Reading the interface between a minibinder and a bacterial nucleotidyltransferase

A phenylalanine stands out from a helix of our target, a bacterial nucleotidyltransferase. Around it lies a hydrophobic patch, bordered by basic side chains, a strand and loops with exposed backbone.

The target sequence: MERDEALKILSEHKAEFREKHGVKSIAIFGSTARDEARPDSDVDILVEFEPNAEIGLFEFVRFKRRLERTLNCQVDLTTTGGLVPQLRDRILEEAHYAR

The starting design, a helical minibinder of 78 residues: MSALEEAIAEFVEDAVEAIGSVEEIKRKVRKFLASPSRRSRRRLLKEFGLEKSERRYLMRMSLEDFKGDMRKLLKFLN

Structure prediction before any mutation:
Amino acid sequence: MERDEALKILSEHKAEFREKHGVKSIAIFGSTARDEARPDSDVDILVEFEPNAEIGLFEFVRFKRRLERTLNCQVDLTTTGGLVPQLRDRILEEAHYAR
Amino acid sequence: MSALEEAIAEFVEDAVEAIGSVEEIKRKVRKFLASPSRRSRRRLLKEFGLEKSERRYLMRMSLEDFKGDMRKLLKFLN
């Protein structure tokens, strides 16, 4: 999936993601963000939830499934707090946020 | 059906695919609740078929909150 296509789709659904899933911000990173993704590549997505959203196991998995249906491809969903420290700066530097 | 119950139902569909049956899900969840720890939680998350990035997020939950979710899952399945 191409970067600008993914960002457009995420932007179009941002209100739903906020209202139904407690999403504060959402971005892509990795090969999709670099426009190096192959057609069968997973889309690396970085999400931050609203502080008061209380996202447990079921809500997190439900949102991942919603993303996969919305983008029509597999998603690797990561939160900012879940970033591996050794890769954190690189990932945050390359991230492209949906408006 | 509540938004939480809908989320649990969707989770159960995926968990059955990974584990094989509702009865096996119940058995594994009860085993975790009998002896809860970070290691047994990580094992259970892997058995649910969750990916590494998902498990990373879910291991950041408090153990008590995770236990609460497992009790909700059992209640839904009964």

All structures and binding effects here are model predictions, so experiments might show something different.

That phenylalanine is the target's F58, and its patch includes L57, F60 and V61. The basic border is R62, K64 and R65, and the strand runs from V75 to T79. Mutations are always in the binder, and each trial is compared with the working design, the best variant up to that point.

Trial 1 is A3E, in helix 1, where the alanine's backbone hydrogen bonds to target R62. Predicted affinity holds about level, and the alanine stays. The glutamate forms a salt bridge with R62, but binder E6 and E10 already pair with that arginine, so another acid probably adds little.

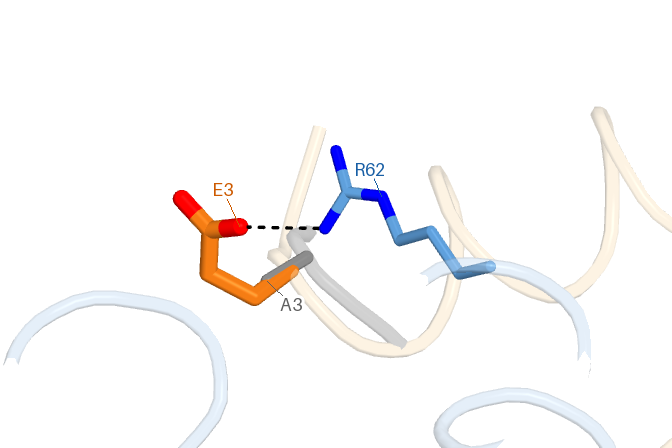
A3E beside target R62, with the old side chain in gray, the new one in orange and target residues in blue. These views use one predicted model apiece and draw its polar contacts as dashes; the discussion ignores those that don't recur across predictions.

Trial 2, M61T, changes a loop methionine that rests against target G56. The variant performs about the same in silico and is set aside. Threonine makes no lasting contact with the target, which suggests that the methionine's packing is worth little.

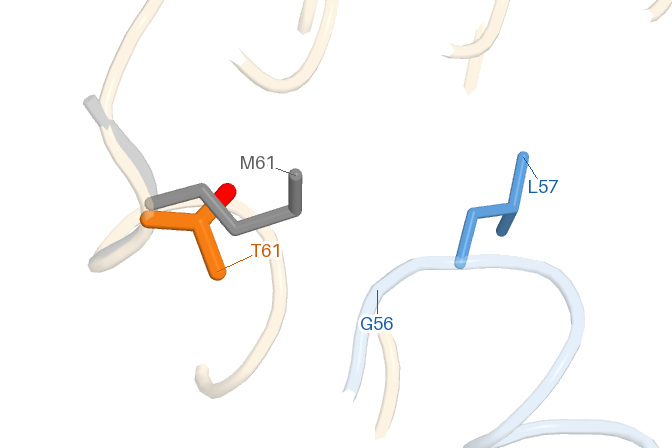
M61T with target G56 and L57.

Trial 3, M61N, replaces the same methionine on target G56. This is a better predicted binder and becomes the working design. Asparagine hydrogen bonds to the backbone of target I55, and elsewhere binder E13 gains a salt bridge with target R65, although helix 5 loses some contact. A short amide plausibly suits exposed backbone, supplying a bond that neither methionine nor threonine makes.

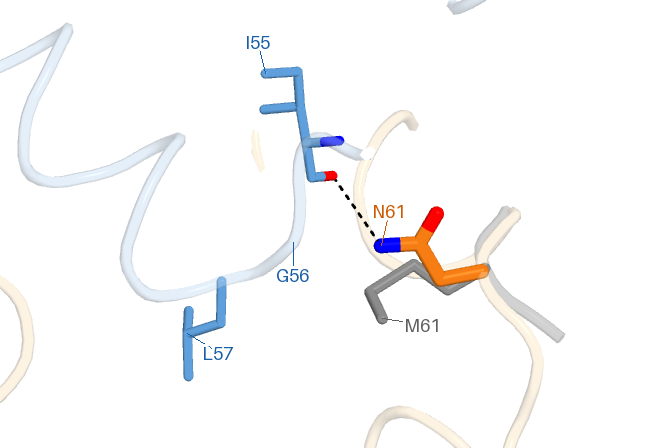
M61N with target I55, G56 and L57.

Trial 4 is E54Q+L58Y, in helix 4. Binder E54 lies against target F60, K64 and L77, with a salt bridge to K64 and a hydrogen bond to the L77 backbone, while binder L58 covers target L57 and F60. Predicted affinity falls sharply. Glutamine still touches F60 and K64 but loses both polar links, and tyrosine keeps the leucine's partners while bonding to the target L57 backbone. Either the lost links or the bulkier ring could be responsible.

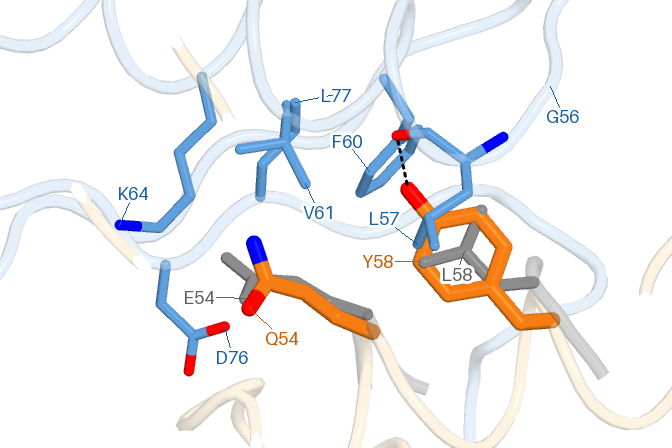
E54Q+L58Y among target L57, F60, K64, D76 and L77.

Trial 5, R60Q, alters a helix 4 arginine that leans on target G81 and hydrogen bonds to its backbone. The model sees no real difference in binding, so arginine remains. Glutamine preserves the hydrogen bond, implying that a positive charge is not required here.

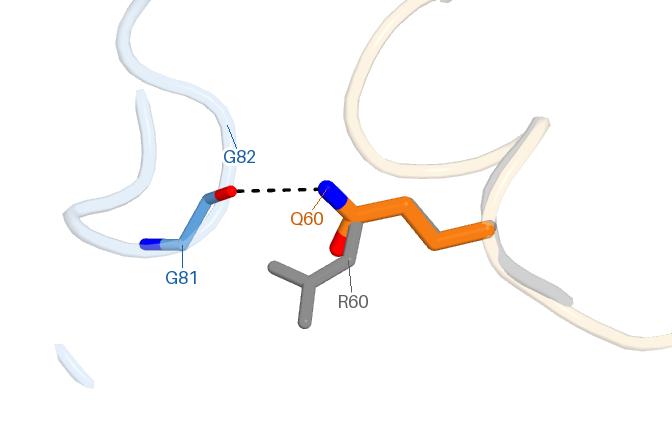
R60Q with target G81 and G82.

Trial 6, E54T, returns to the glutamate that spans target F60, K64 and L77. The mutation is predicted to diminish binding greatly. Of those partners, threonine reaches only F60, and binder F11 comes away from target V61. The lost contacts may matter, but threonine also branches close to the backbone, which can be awkward in a closely packed helix.

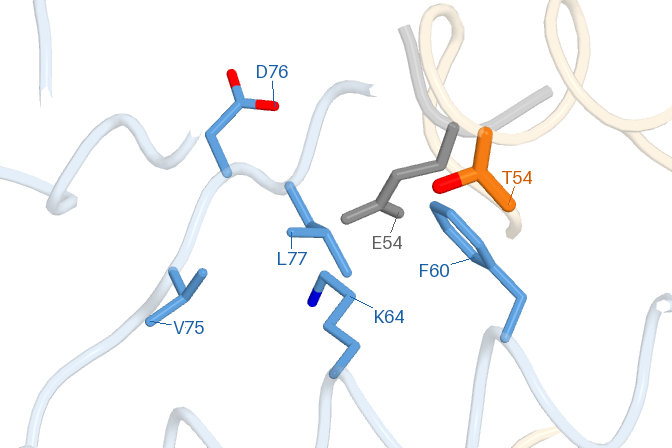
E54T with target F60, K64, D76 and L77.

Trial 7 is F11L, at a helix 1 phenylalanine that sits on target L57, F58 and V61. The variant underperforms in silico. Leucine touches the same residues, while binder E10 trades its salt bridge with target R62 for others. The smaller side chain probably fills the patch less completely than the flat ring.

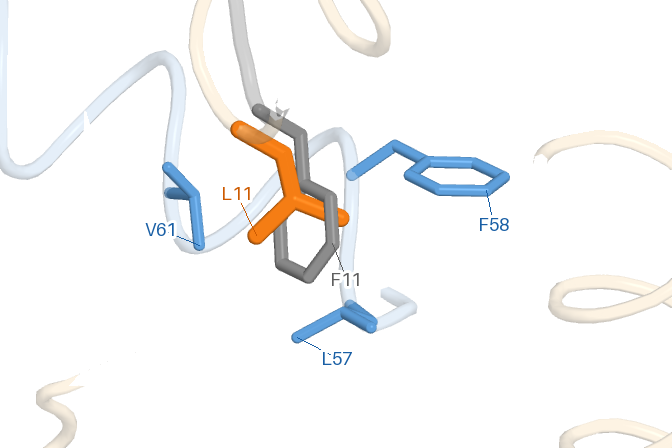
F11L against target L57, F58 and V61.

Trial 8 is A7S+R60E. The alanine, in helix 1, touches target F58, and the arginine bonds to the backbone of target G81. Together they give a poorer predicted binder. Serine stays on F58 and adds a hydrogen bond to target R62, whereas glutamate finds no stable partner. A carboxylate cannot donate a hydrogen bond as arginine and glutamine can, and a hydroxyl may be unwelcome beside an aromatic ring, but the two effects cannot be separated.

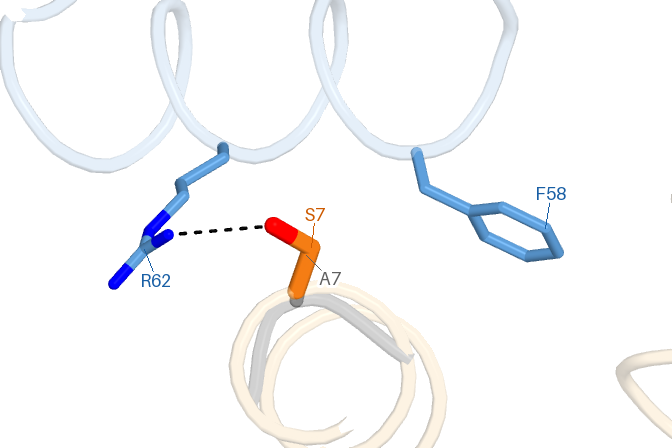
A7S with target F58 and R62.

Trial 9, Y57A, replaces a helix 4 tyrosine that contacts target F49, F60 and T79. Predicted affinity rises, and Y57A joins M61N in the working design. Alanine still meets F60 and T79. In helix 5, binder D69 regains a hydrogen bond to the target L57 backbone, and binder L73 returns to target F58. Removing the ring may let the binder settle more comfortably, even though some contacts with target R65 are lost.

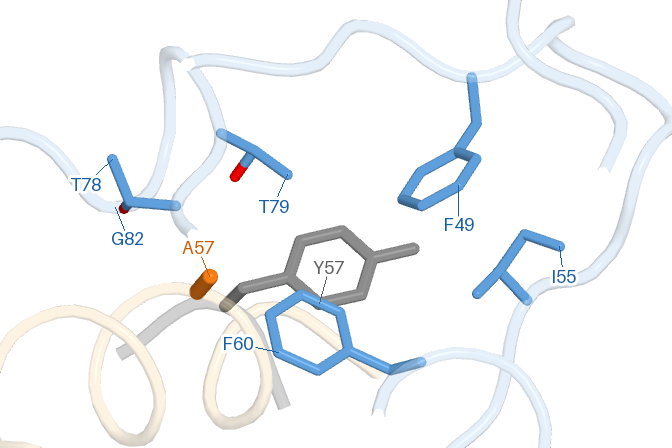
Y57A with target F49, F60 and T79.

Trial 10 is L58G, at the leucine lying across target L57 and F60. By the model, this design is far less likely to bind. The binder shifts, leaving glycine only grazing target T79, G81 and G82, and binder F11 loses hold of target L57 and V61. The leucine appears to anchor the arrangement, and glycine may also loosen the helix.

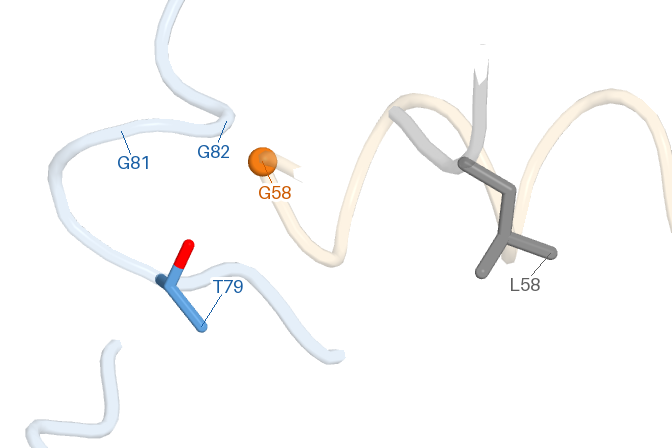
L58G near target T79, G81 and G82, with the old binder laid onto the new pose.

Trial 11, E54G, removes the side chain that reaches target F60, K64 and L77. Predicted binding is essentially unchanged, and the working design keeps its glutamate. Glycine merely brushes F60 and L77, while binder L50 now meets target L57 and V61. That packing, and relief from the nearby negative charge of target D76, may offset the losses. The salt bridge therefore looks dispensable here, and threonine's problem may have been its shape, although it was tested before Y57A.

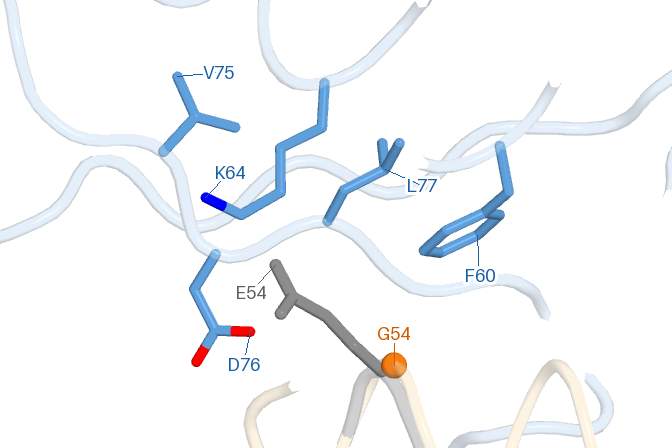
E54G with target F60, K64, D76 and L77.

Trial 12, L73V, shortens a helix 5 leucine that touches target F58. The result is a poorer predicted binder. Valine still reaches F58, but the binder repositions, breaking contacts with target F60, V61 and D76. Perhaps a shorter side chain can stay on the ring only at the expense of the fit elsewhere.

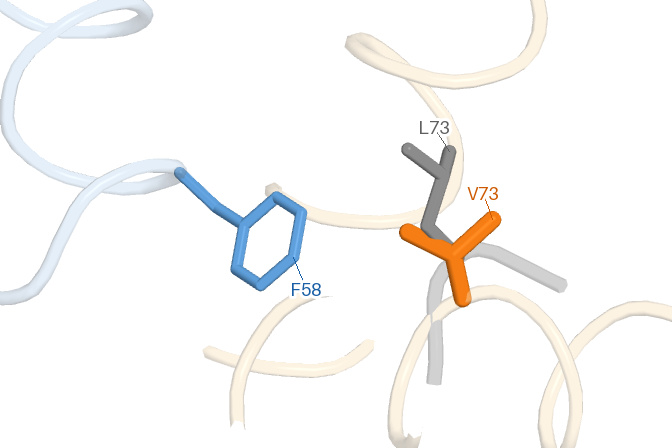
L73V beside target F58.

Trial 13, F11Y, adds a hydroxyl to the ring that covers target L57, F58 and V61. Predicted affinity falls. Tyrosine has the same partners, so the contacts do not explain the result. One possibility is the cost of burying a polar group among hydrophobic side chains.

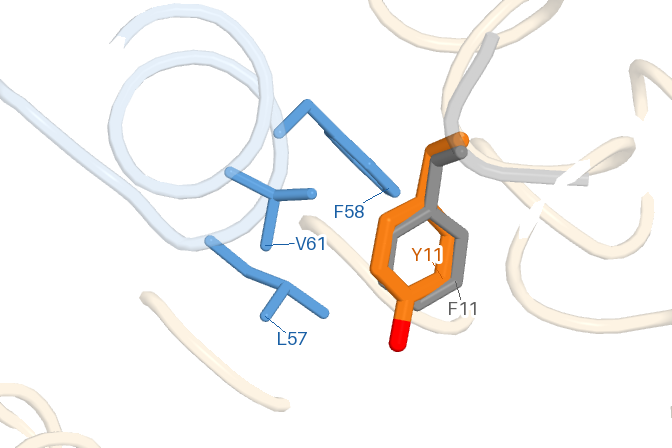
F11Y against target L57, F58 and V61.

Trial 14 tries F11L with Y57A now in place, the phenylalanine still resting on target L57, F58 and V61. It again underperforms in silico. This time leucine retains only F58, supporting the idea that it is too small to cover the patch well.

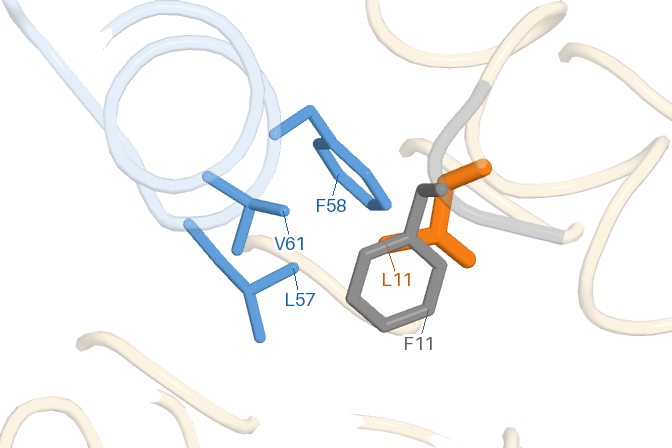
F11L with target L57, F58 and V61.

Trial 15 is D69M, in helix 5, where aspartate bonds to the backbone of target L57 and lies against target F58. A large loss of binding is predicted. Methionine settles on target G56 and L57 instead, and the binder moves, giving up contacts with target F60, V61 and D76. Trial 3 lost the same hydrogen bond and still improved, so the longer side chain and the displacement are the likelier causes.

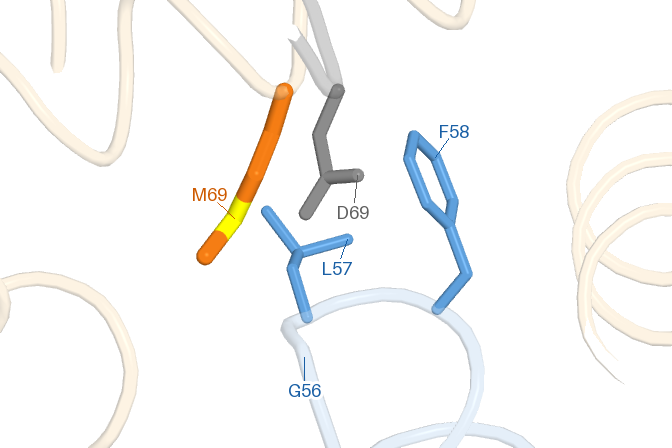
D69M with target G56, L57 and F58.

Trial 16, F11M, puts a flexible chain in place of the ring on target L57, F58 and V61. The model rates this design less likely to bind. Methionine reaches the same residues, but the pose changes, separating binder S53 from target D76 and binder E54 from target F60. Taken with leucine and tyrosine, it suggests a preference for a rigid, wholly nonpolar ring.

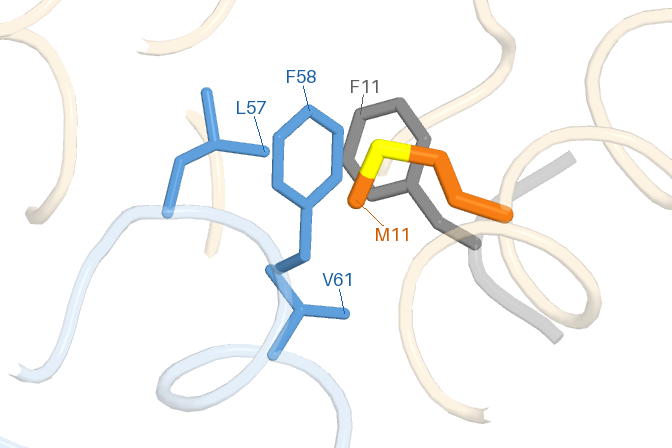
F11M against target L57, F58 and V61.

Trial 17, L58F, enlarges the leucine that contacts target L57 and F60. This is predicted to diminish binding. Phenylalanine keeps both partners and adds target G56, yet other binder residues lose their contacts with target F60, V61 and D76. Since glycine also fares poorly, as does the pair containing tyrosine, the space seems sized for leucine.

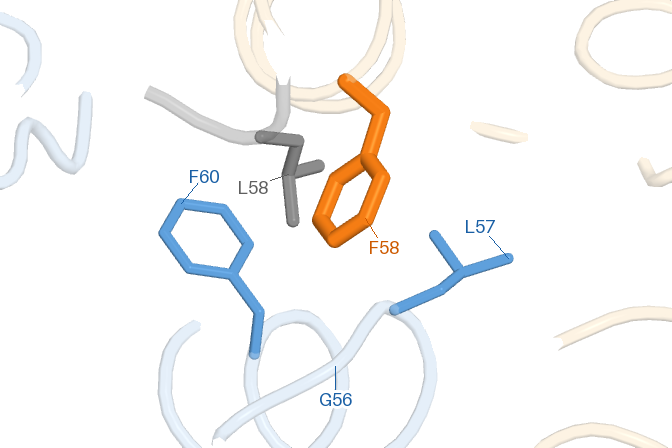
L58F with target G56, L57 and F60.

Trial 18 is A7M+E51S. The alanine touches only target F58, while the glutamate, in a loop, lies against target D76 and near target D42, both acidic. The pair outperforms the working design in silico and is kept. Methionine extends across target F58, E59 and R62, and serine hydrogen bonds to D76. Helix 1 also recovers contacts with target R65 while losing some with R62. Broader packing and reduced repulsion are both plausible reasons, and neither mutation can be credited alone.

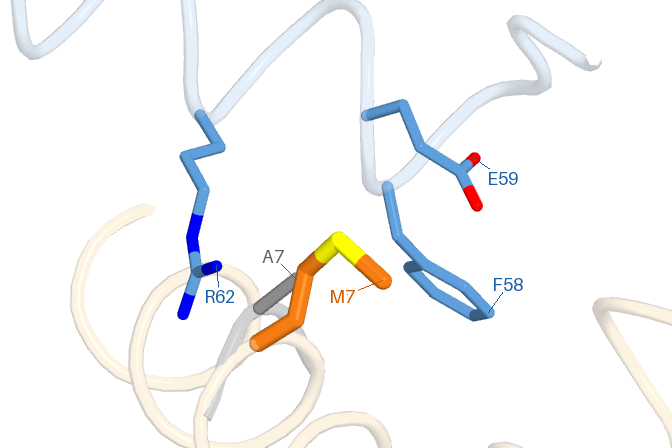
A7M with target F58, E59 and R62.

The best design overall is A7M+E51S+Y57A+M61N, a far better predicted binder than the start, with a confidently modelled interface.

Its sequence: MSALEEMIAEFVEDAVEAIGSVEEIKRKVRKFLASPSRRSRRRLLKEFGLSKSERRALMRNSLEDFKGDMRKLLKFLN

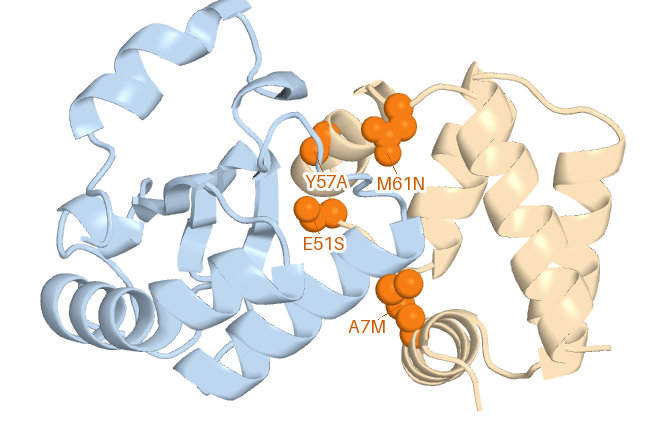
The whole final complex, with the target in pale blue, the binder in pale orange and the side chains that differ from the start as orange spheres.

Against this target, the predictions favor a closely fitted hydrophobic cover for its L57, F58, F60 and V61. In the binder, that means phenylalanine at 11 and leucine at 58, supported by aspartate at 69 and leucine at 73, with alanine preferred to tyrosine at 57. Around the edge they favor asparagine at binder position 61, facing the target I55 backbone, and, tested only together, methionine at 7 over target F58 and serine at 51 beside target D76. Acidic residues on helix 1 complement target R62 and R65, though an extra one at position 3 brings no predicted gain. Binder position 54 accepts glutamate or glycine, and 60 accepts arginine or glutamine.

The binder changes that the predictions disfavor are leucine, methionine or tyrosine at 11, glycine or an aromatic ring at 58, threonine at 54, methionine at 69, valine at 73, and serine at 7 combined with glutamate at 60. Several of these keep or even add local contacts while disturbing others, so a side chain is best judged by how the whole binder sits on the target.